# Side-chain changes in a minibinder against an REase AHJR-like protein

The target was an REase AHJR-like domain-containing protein from Alphaproteobacteria.

Target sequence: MSGESALHIRLVECLERHVHERHPTERGLLMLLDHDSYGRDRPHRVNGYCPDLFASDLPATFEILGEAKTGPDLERPRSHAQIAAFLDHLSLQACGWFYLCVPPLSVGRGRQLLKRLRTPSRALVNVEVITLG

Starting binder sequence: MKKRKRGRMSPENLRLLVDAIRRGDEGAVKLVARFGEQAVAIARREDLDPESERLVAEQKAALEAVERGDYAEAIRILEAQIEFYEASR

Computed backbone of the complex, before any changes:
């Protein structure tokens, strides 16, 4: 029974905006968000988990996954497993991007988490921690 | 009574897919297939309300069209979804 907090909603909005700004494409960026307030279908499951954001250009030269986590959520083992699953999937793509959007006070913990999850097989995945701005 | 709802993809995303399939972008064909596979999985595991059942059937039909190489049919299905969405705004 997921009730999305107002904070989580703002983090998803920030994630969406940042991805559009960072990845302009000539022919558009297909983007799916796991949030009914945007009137969009949920992203497909990736290694057993549904990301908050999926994006791809139409020739599929890159794929983007994004996840919004509050500070407490960021500490949960389930969140670590989820992010690792996304990084594993993206490591198999020609050009994978992972964005982790967290509140400002959680940026350091987010960066530390992504550093811990960076194994050799995930080393070519582009990662970035973003926050409310 | 407690049937699940599934939202429609936005007209903007649907237009991107239609245009890309017309251009021959194989990535767009792959995405239609991935969405259809998810729709099939959902239909197997969920009780859906009638509107969501129609959406899943449409996504499954688009998957089947691209699997057999009938991109004109896939485009027709996606364009019909755009028309339905915009008529129901």
């Amino acid at each position: 029974m997921s009730g999305e907090s107002a904070l989580h909603i703002r983090l998803v909005e920030c994630l969406e905006r940042h991805v559009h700004e960072r990845h302009p494409t000539e022919r558009g960026l297909l983007m799916l968000l796991d949030h009914d307030s945007y009137g969009r279908d949920r992203p497909h499951r990736v290694n057993g988990y549904c990301p908050d954001l999926f994006a791809s250009d139409l020739p599929a030269t890159f794929e983007i996954l994004g996840e919004a986590k509050t500070g407490p959520d960021l500490e949960r083992p389930r969140s670590h497993a989820q992010i690792a699953a996304f990084l594993d999937h993206l490591s198999l793509q020609a050009c994978g991007w992972f964005y982790l959007c967290v509140p400002p006070l959680s940026v350091g913990r987010g960066r530390q988490l992504l550093k811990r999850l960076r194994t050799p097989s995930r080393a070519l995945v582009n990662v970035e921690v973003i926050t409310l701005g | 009574m407690k049937k699940r709802k599934r939202g429609r993809m936005s007209p903007e995303n649907l237009r991107l897919l239609v245009d890309a399939i017309r251009r021959g972008d194989e990535g767009a064909v792959k995405l239609v297939a991935r969405f259809g596979e998810q729709a099939v999985a959902i239909a197997r595991r969920e009780d859906l309300d009638p509107e969501s059942e129609r959406l899943v059937a449409e996504q499954k039909a688009a998957l089947e069209a691209v699997e057999r190489g009938d991109y004109a049919e896939a485009i027709r299905i996606l364009e019909a979804q755009i028309e339905f969405y915009e008529a129901s705004r």

The structures and binding effects described here, however plausible, were computed rather than measured.

## Round 1: M9L

Binder Met9, a loop residue that only grazed target Leu32, was changed to leucine. The M9L form was predicted to grip the target more tightly and became the parent, the design on which further changes were made. Leu9 packed against target Leu32, suggesting that its branched side chain fitted this hydrophobic spot better than flexible methionine.

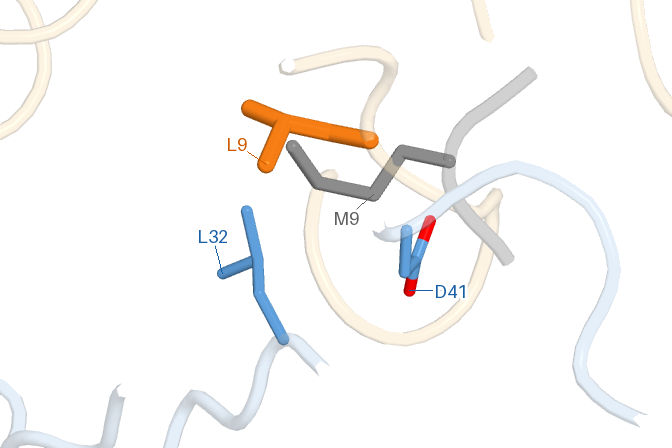
M9L beside target Leu32 and Asp41, with the old side chain in gray, the new one in orange and target residues in blue. Here and below, any dashes link polar atoms that lie close in one sampled model; only those that persist from model to model count as bonds in the text.

## Round 2: R34A

Alanine replaced binder Arg34 in helix 2, which formed a salt bridge with target Glu63 and a hydrogen bond with target His89. With R34A, predicted affinity fell sharply, and the parent was kept. Ala34 made no lasting contact, so the loss probably reflected the removal of a long, charged side chain able to reach both partners.

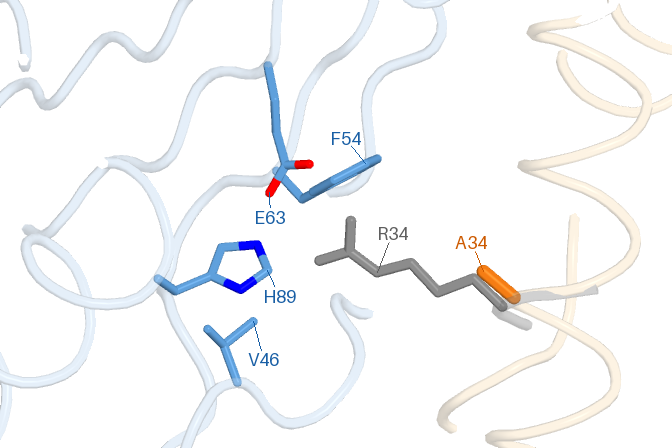
R34A with target Val46, Phe54, Glu63 and His89.

## Round 3: R4E, G27I, A28Y and F35H

Binder loop residue Arg4 lay against target Arg42. In helix 2, Gly27 skirted the target's Leu58–Ala60 loop, Ala28 shared a backbone hydrogen bond with target Leu58, and Phe35 rested on target Leu30 and His44. The variant was predicted to be far less able to bind and was dropped. No reliable binding arrangement emerged. Crowding at positions 27 and 28 or added polarity at 35 could have contributed.

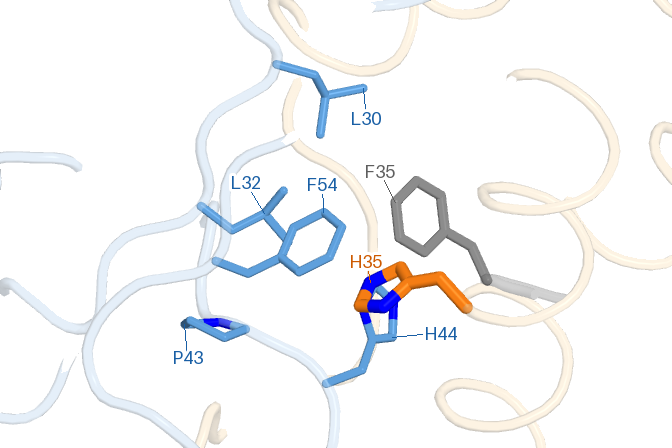
F35H overlaid on the parent's pose, with target Leu30, Leu32, His44 and Phe54.

## Round 4: R8I, Q38E, A61R and Y85E

Binder loop residue Arg8 pressed against the like-charged target Arg40, and Gln38 in helix 2 against target His44. Ala61 in helix 3 and Tyr85 in helix 4 had no regular partners. With these changes, the complex was expected to form more readily, and the variant became the parent.

Target Arg40 now packed with binder Ile8, hydrogen-bonded to the backbone of Ile8 and Leu9, and formed a salt bridge with Glu85. Binder Glu38 stayed on target His44, and Arg61 remained unengaged. Replacing repulsion with attraction around Arg40 plausibly helped, although no change was isolated.

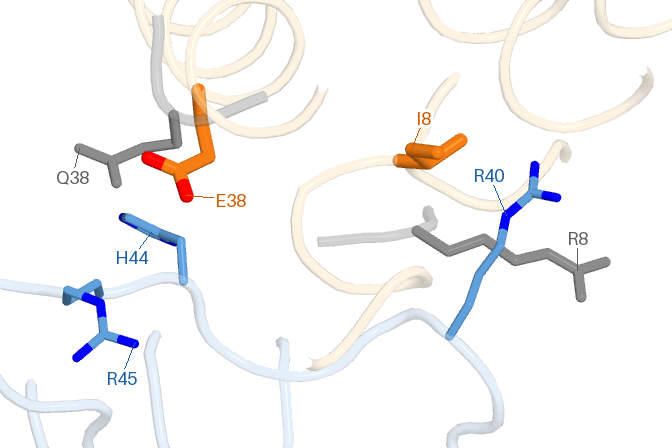
R8I and Q38E with target Arg40, His44 and Arg45.

## Round 5: I8Y, L31Y and S52T

Binder Ile8 held target Arg40, Leu31 in helix 2 brushed the target around Ser56 and Leu58, and Ser52 in helix 3 had no stable contact. Computed binding went down steeply with these changes, and the parent stood.

Tyr31 packed more widely and hydrogen-bonded to target Ser56 and Glu63, while Tyr8 lost the backbone bond to target Arg40. Binder Leu17, Arg34 and Phe35 parted from target Leu30, His89 and Phe54, respectively. The bulky Tyr31 may have gained its contacts at its neighbors' expense.

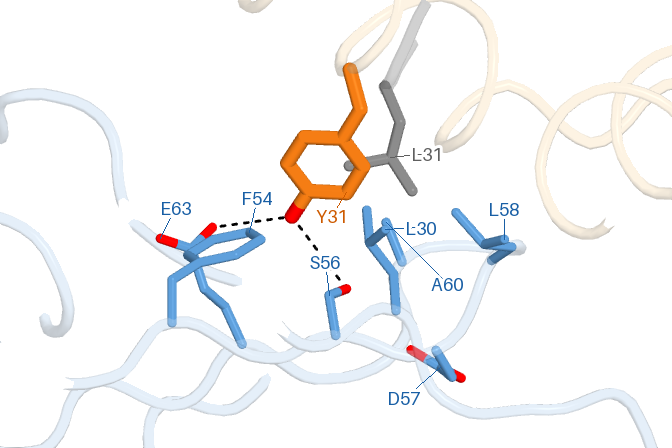
L31Y with target Leu30, Phe54, Ser56, Leu58 and Glu63.

## Round 6: L9I

Isoleucine replaced binder Leu9, which packed against target Leu32 and bonded through its backbone to target Arg40. Under L9I, the modelled interface became weaker, so leucine was retained. Ile9 made only glancing contacts, and binder Arg34 and Phe35 lost target His89 and Phe54, respectively. In this parent, branching nearer the backbone may have seated the loop less well.

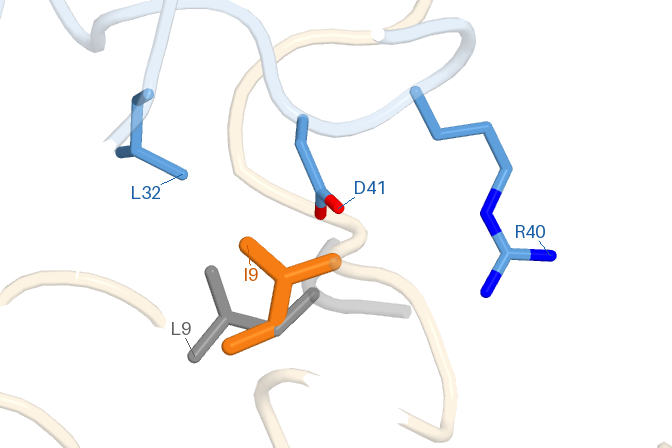
L9I with target Leu32, Arg40 and Asp41.

## Round 7: K30R

Binder Lys30 in helix 2, which had no consistent target contact, became arginine. The K30R form was predicted to grip the target about as tightly and was not adopted. Arg30 merely brushed target Pro59 and Ala60, which offered no opposite charge and so presumably little benefit.

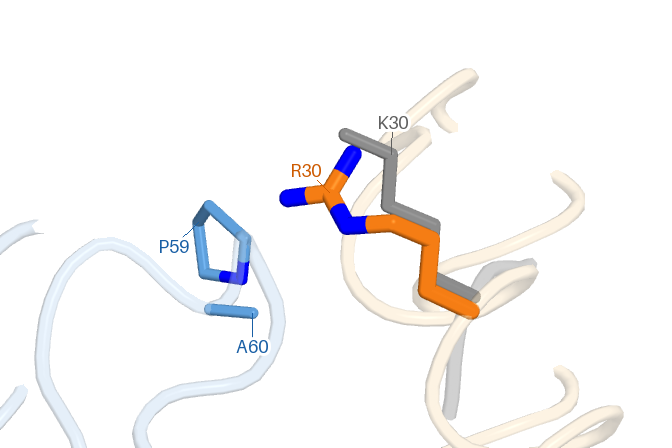
K30R with target Pro59 and Ala60.

## Round 8: R6E, I8V, L9Q and F35Y

Binder loop residue Arg6 formed a salt bridge with target Asp34 and also contacted target Pro43 and Cys50. Ile8 and Leu9 held target Arg40, Leu9 also met target Leu32, and Phe35 lay on target Leu30, Leu32, His44 and Phe54. With these changes, predicted affinity fell greatly, leaving the parent in place.

Glu6 and Gln9 scarcely reached the target, although Val8 had a backbone bond to target Arg40. Tyr35 kept both target leucines but exchanged His44 and Phe54 for Asp41. Charge reversal near target Asp34 and lost hydrophobic packing were both likely costs.

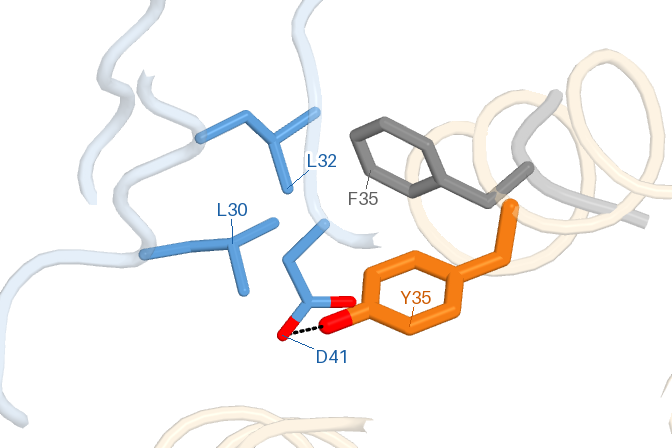
F35Y with target Leu30, Leu32 and Asp41, the parent overlaid on the new pose.

## Round 9: K5E, D25V and G27F

Binder loop residues Lys5 and Asp25 rested on target Arg40 and Pro59, respectively, and Gly27 skimmed the target's Leu58 loop. The variant was expected to be much less able to bind and was set aside.

Phe27 packed against target Ser56, Leu58 and Ala60, but Glu5 and Val25 made only faint contact. The backbone bonds from binder Ala28 to target Leu58 and from binder Ile8 to target Arg40 disappeared. The new ring may have wedged helix 2 away from the target loop.

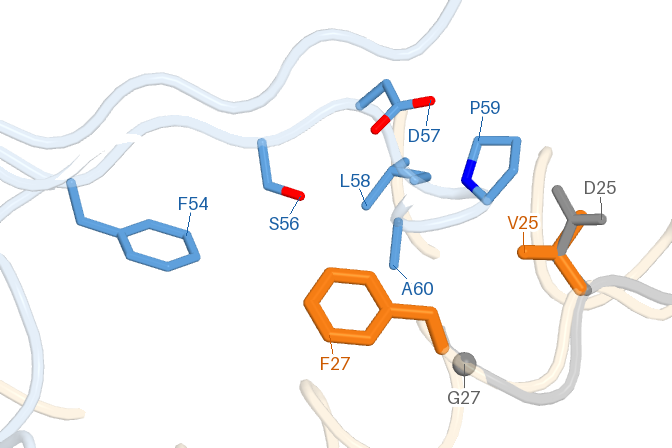
G27F and D25V with target Ser56, Leu58, Pro59 and Ala60, the parent overlaid on the new pose.

## Round 10: N13Y, D25M, G27L and E85D

Binder Asn13 in helix 1 hydrogen-bonded to target Asp41, Asp25 and Gly27 bordered target Pro59, and Glu85 paired with target Arg40. After these changes, the complex was predicted to form far less readily, and the parent was retained. The variant could not be placed with confidence, so contacts did not explain the loss. Larger residues at closely fitted sites were one possible cause.

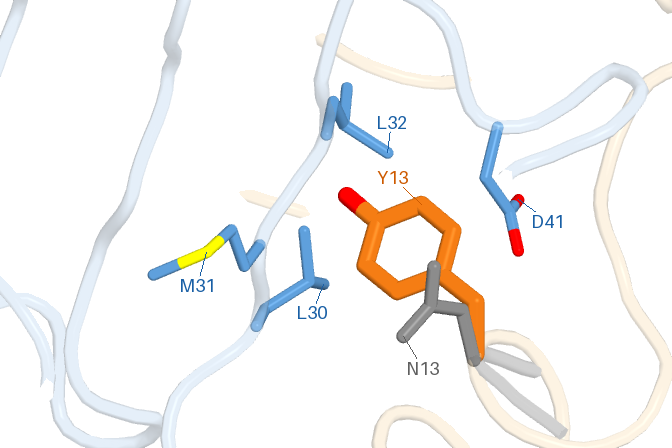
N13Y overlaid on the parent's pose, with target Leu30, Met31, Leu32 and Asp41.

## Round 11: K5R

Arginine replaced binder Lys5, which lay against target Arg40. Computed binding essentially stayed put, and lysine was kept. Arg5 also packed against target Arg40, close to its like charge, so the exchange probably preserved the balance of packing and repulsion.

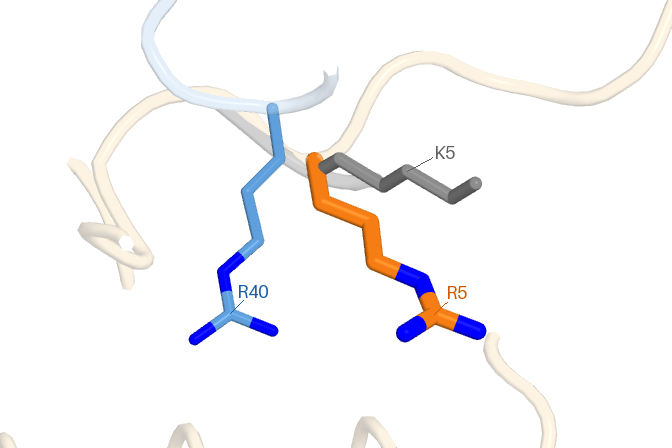
K5R with target Arg40.

## Round 12: L9I, A20G and E58S

Binder Leu9 contacted target Leu32 and Arg40, Ala20 in helix 1 packed against target Leu58, and Glu58 in helix 3 had no steady partner. Under these changes, the modelled interface became stronger, and the variant became the parent.

Ile9 and Gly20 touched the target only lightly, and binder Ile8 released target Arg40. Binder Lys3 and Arg4 gained salt bridges to target Asp36 and Asp41, respectively. Because L9I alone had been unfavorable, the gain appeared to depend on one or both accompanying changes, though their own contacts did not show how.

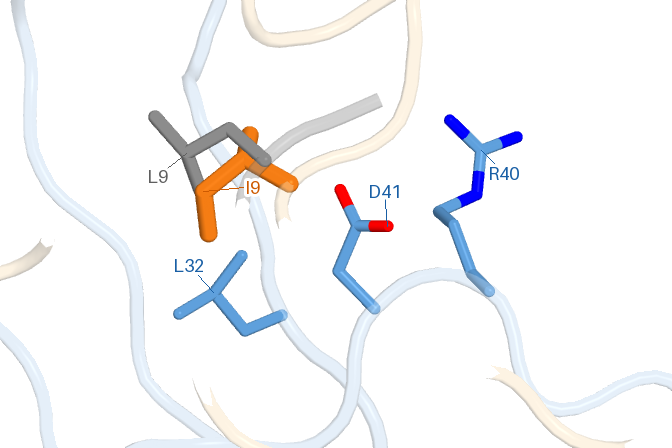
L9I beside target Leu32, Arg40 and Asp41.

## Round 13: A41E

Binder Ala41 in helix 2, which made no lasting contact, became glutamate. The A41E form was predicted to grip about as tightly and was not carried forward. Glu41 found no partner either. Binder Lys3 and Arg4 lost their salt bridges while Glu85 paired with target Arg40, suggesting that these peripheral pairings were interchangeable.

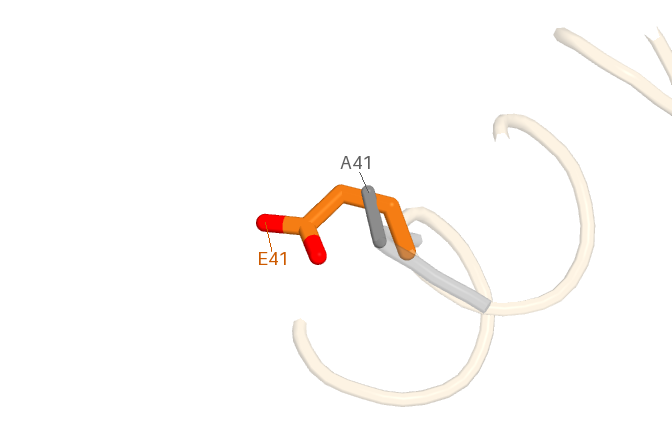
A41E, with no target residue near enough to be drawn.

## Round 14: A28F

Phenylalanine replaced binder Ala28, whose backbone hydrogen-bonded to that of target Leu58. With A28F, predicted affinity fell steeply, and alanine stayed. Phe28 packed against target Leu58 and Ala60, but the backbone bond was gone. A small residue was probably needed for the two main chains to meet.

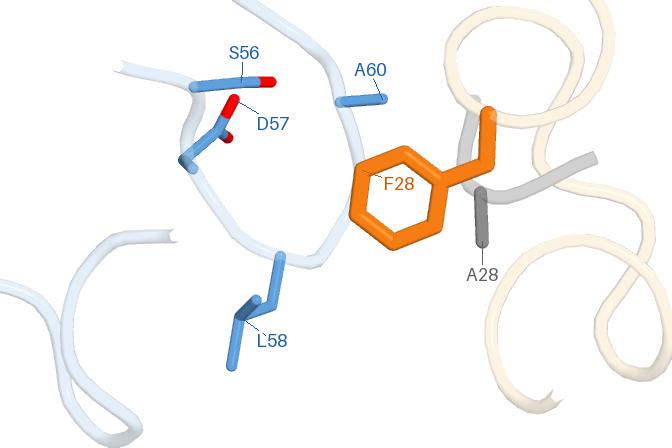
A28F with target Ser56, Asp57, Leu58 and Ala60.

## Round 15: G7W, N13M and F35S

Binder loop residue Gly7 had no stable contact. Asn13 packed against target Leu30 and hydrogen-bonded to the target's Met31 backbone and Asp41, while Phe35 covered target Leu30, Leu32 and His44. The variant was predicted to be far less able to bind and was discarded. No dependable pose was found. Methionine lacks asparagine's amide and serine lacks a hydrophobic ring, so either could have contributed, as could tryptophan's bulk.

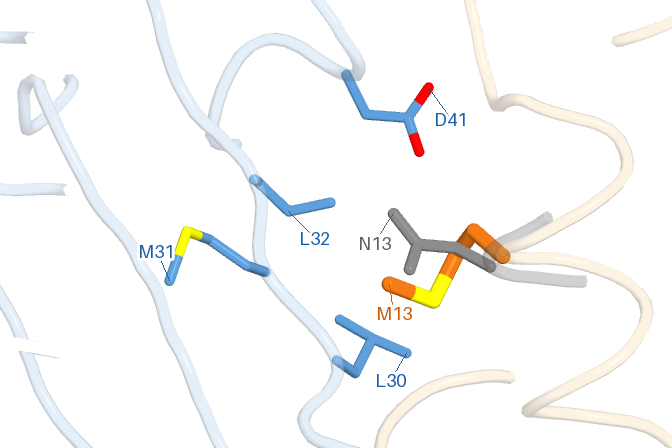
N13M overlaid on the parent's pose, with target Leu30, Met31, Leu32 and Asp41.

## Round 16: I9L, L16E and G27Q

Binder Ile9 grazed target Leu32 and Asp41, Leu16 in helix 1 rested on target Leu30, and Gly27 shared a backbone bond with target Leu58. With these changes, the complex was expected to form much less readily, and the parent stood.

The binder shifted on the target. Leu9 bonded through its backbone to target Arg40, and Gln27 kept the Leu58 bond while adding one to target Ser56. Glu16 lost target Leu30, and placing a charge beside that hydrophobic surface was a plausible, though unisolated, cause.

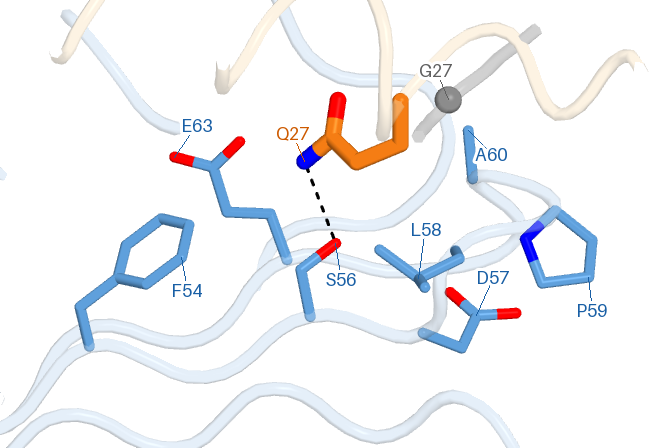
G27Q with target Ser56, Leu58, Ala60 and their neighbors.

## Round 17: R6W, S10Y and D25I

In the binder's loops, Arg6 paired with target Asp34 and contacted target Arg42, Pro43 and Cys50. Ser10 hydrogen-bonded to target Asp41, and Asp25 lay on target Leu58 and Pro59. Computed binding went down sharply, and the changes were not kept. The variant's position was uncertain, but the bulkier, less polar replacements probably could not reproduce the salt bridge and short-range hydrogen bonding.

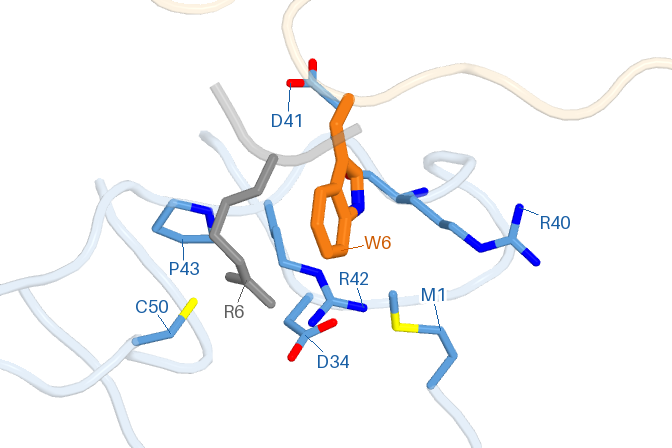
R6W with target Asp34, Arg42, Pro43, Cys50 and their neighbors.

## Round 18: R4K, I9M, I75L and E85Y

Binder Arg4 paired with target Asp41, and Ile9 brushed target Leu32 and Asp41. Ile75 and Glu85 in helix 4 had no persistent contacts in this parent. Under these changes, the modelled interface became much weaker, and the parent was kept.

Lys4 paired with target Asp34 but sat against the like-charged target Arg42. Met9 and Tyr85 made marginal contacts, and Leu75 none. Removing a negative charge near target Arg40 may have mattered, but the contacts did not clearly explain so large a loss.

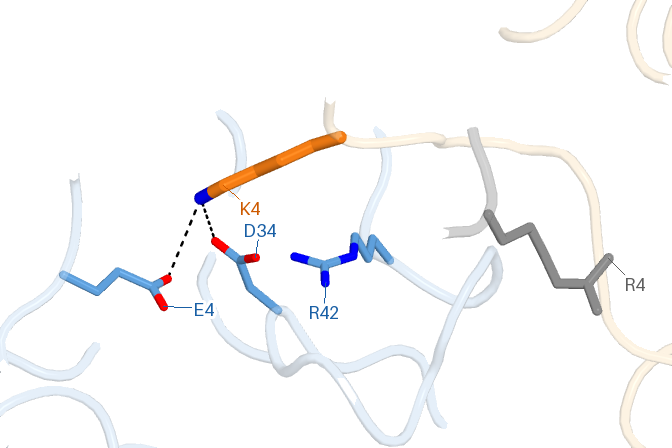
R4K with target Glu4, Asp34 and Arg42, the parent overlaid on the new pose.

## Round 19: L31M

Methionine replaced binder Leu31, which packed against target Phe54. The L31M form was predicted to grip the target far less tightly, so leucine remained. Binder Met31 left Phe54 and only skimmed target Leu30 and Ser56. Together with the earlier tyrosine variant, this suggested that leucine's compact shape mattered as well as its hydrophobicity.

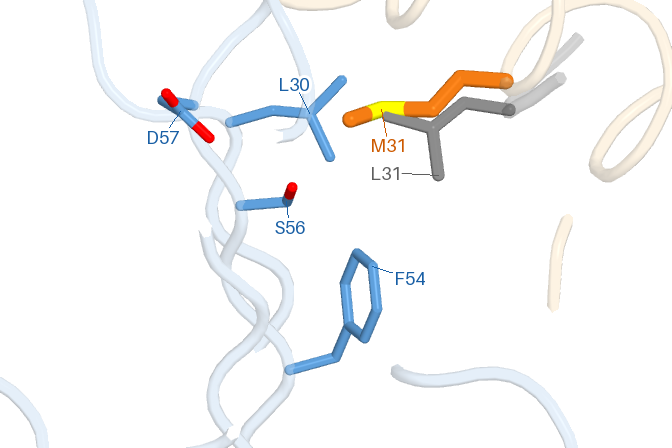
L31M with target Leu30, Phe54, Ser56 and Asp57.

## The design with R8I, M9I, A20G, Q38E, E58S, A61R and Y85E

The best design was the one from round 12. It was predicted to bind far better than the starting binder, and its interface was modelled with confidence.

Final binder sequence: MKKRKRGIISPENLRLLVDGIRRGDEGAVKLVARFGEEAVAIARREDLDPESERLVASQKRALEAVERGDYAEAIRILEAQIEFEEASR

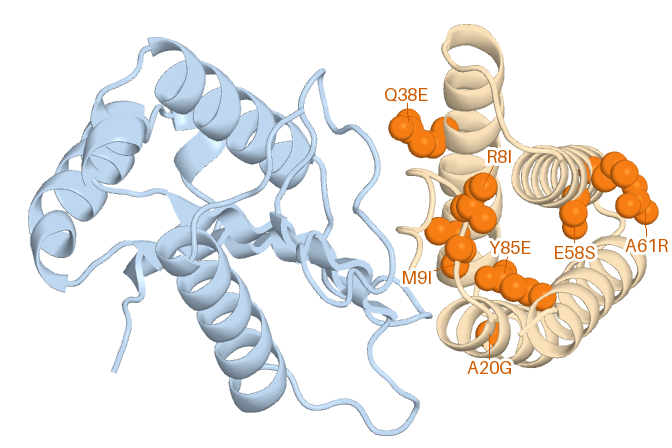
The final complex, with the target in pale blue, the binder in pale orange and side chains that differ from the start as orange spheres.

## What the predictions favored

The predictions favored hydrophobic cover for target Leu30, Leu32 and Phe54, supplied by binder Leu16, Leu17, Leu31 and Phe35. Beside this patch, the small binder residues Gly27 and Ala28 allowed backbone bonds to target Leu58, and Arg34 reached target Glu63. Single changes gave the clearest support for alanine at 28, leucine at 31 and arginine at 34.

On the polar side, the favored design placed binder Arg6 against target Asp34, and the short hydrogen-bonding Ser10 and Asn13 against target Asp41. An uncharged binder residue at 8 and glutamate at 85 appeared to suit target Arg40. All of these were tested only in combinations, and the preference for leucine or isoleucine at 9 depended on the rest of the binder.

The predictions argued against bulk at binder positions 27 and 28, polar replacements at 16 and 35, reshaping Leu31, and removing the arginines that met target Asp34 and Glu63. Larger side chains that gained contacts while established ones were lost repeatedly accompanied weaker predicted binding.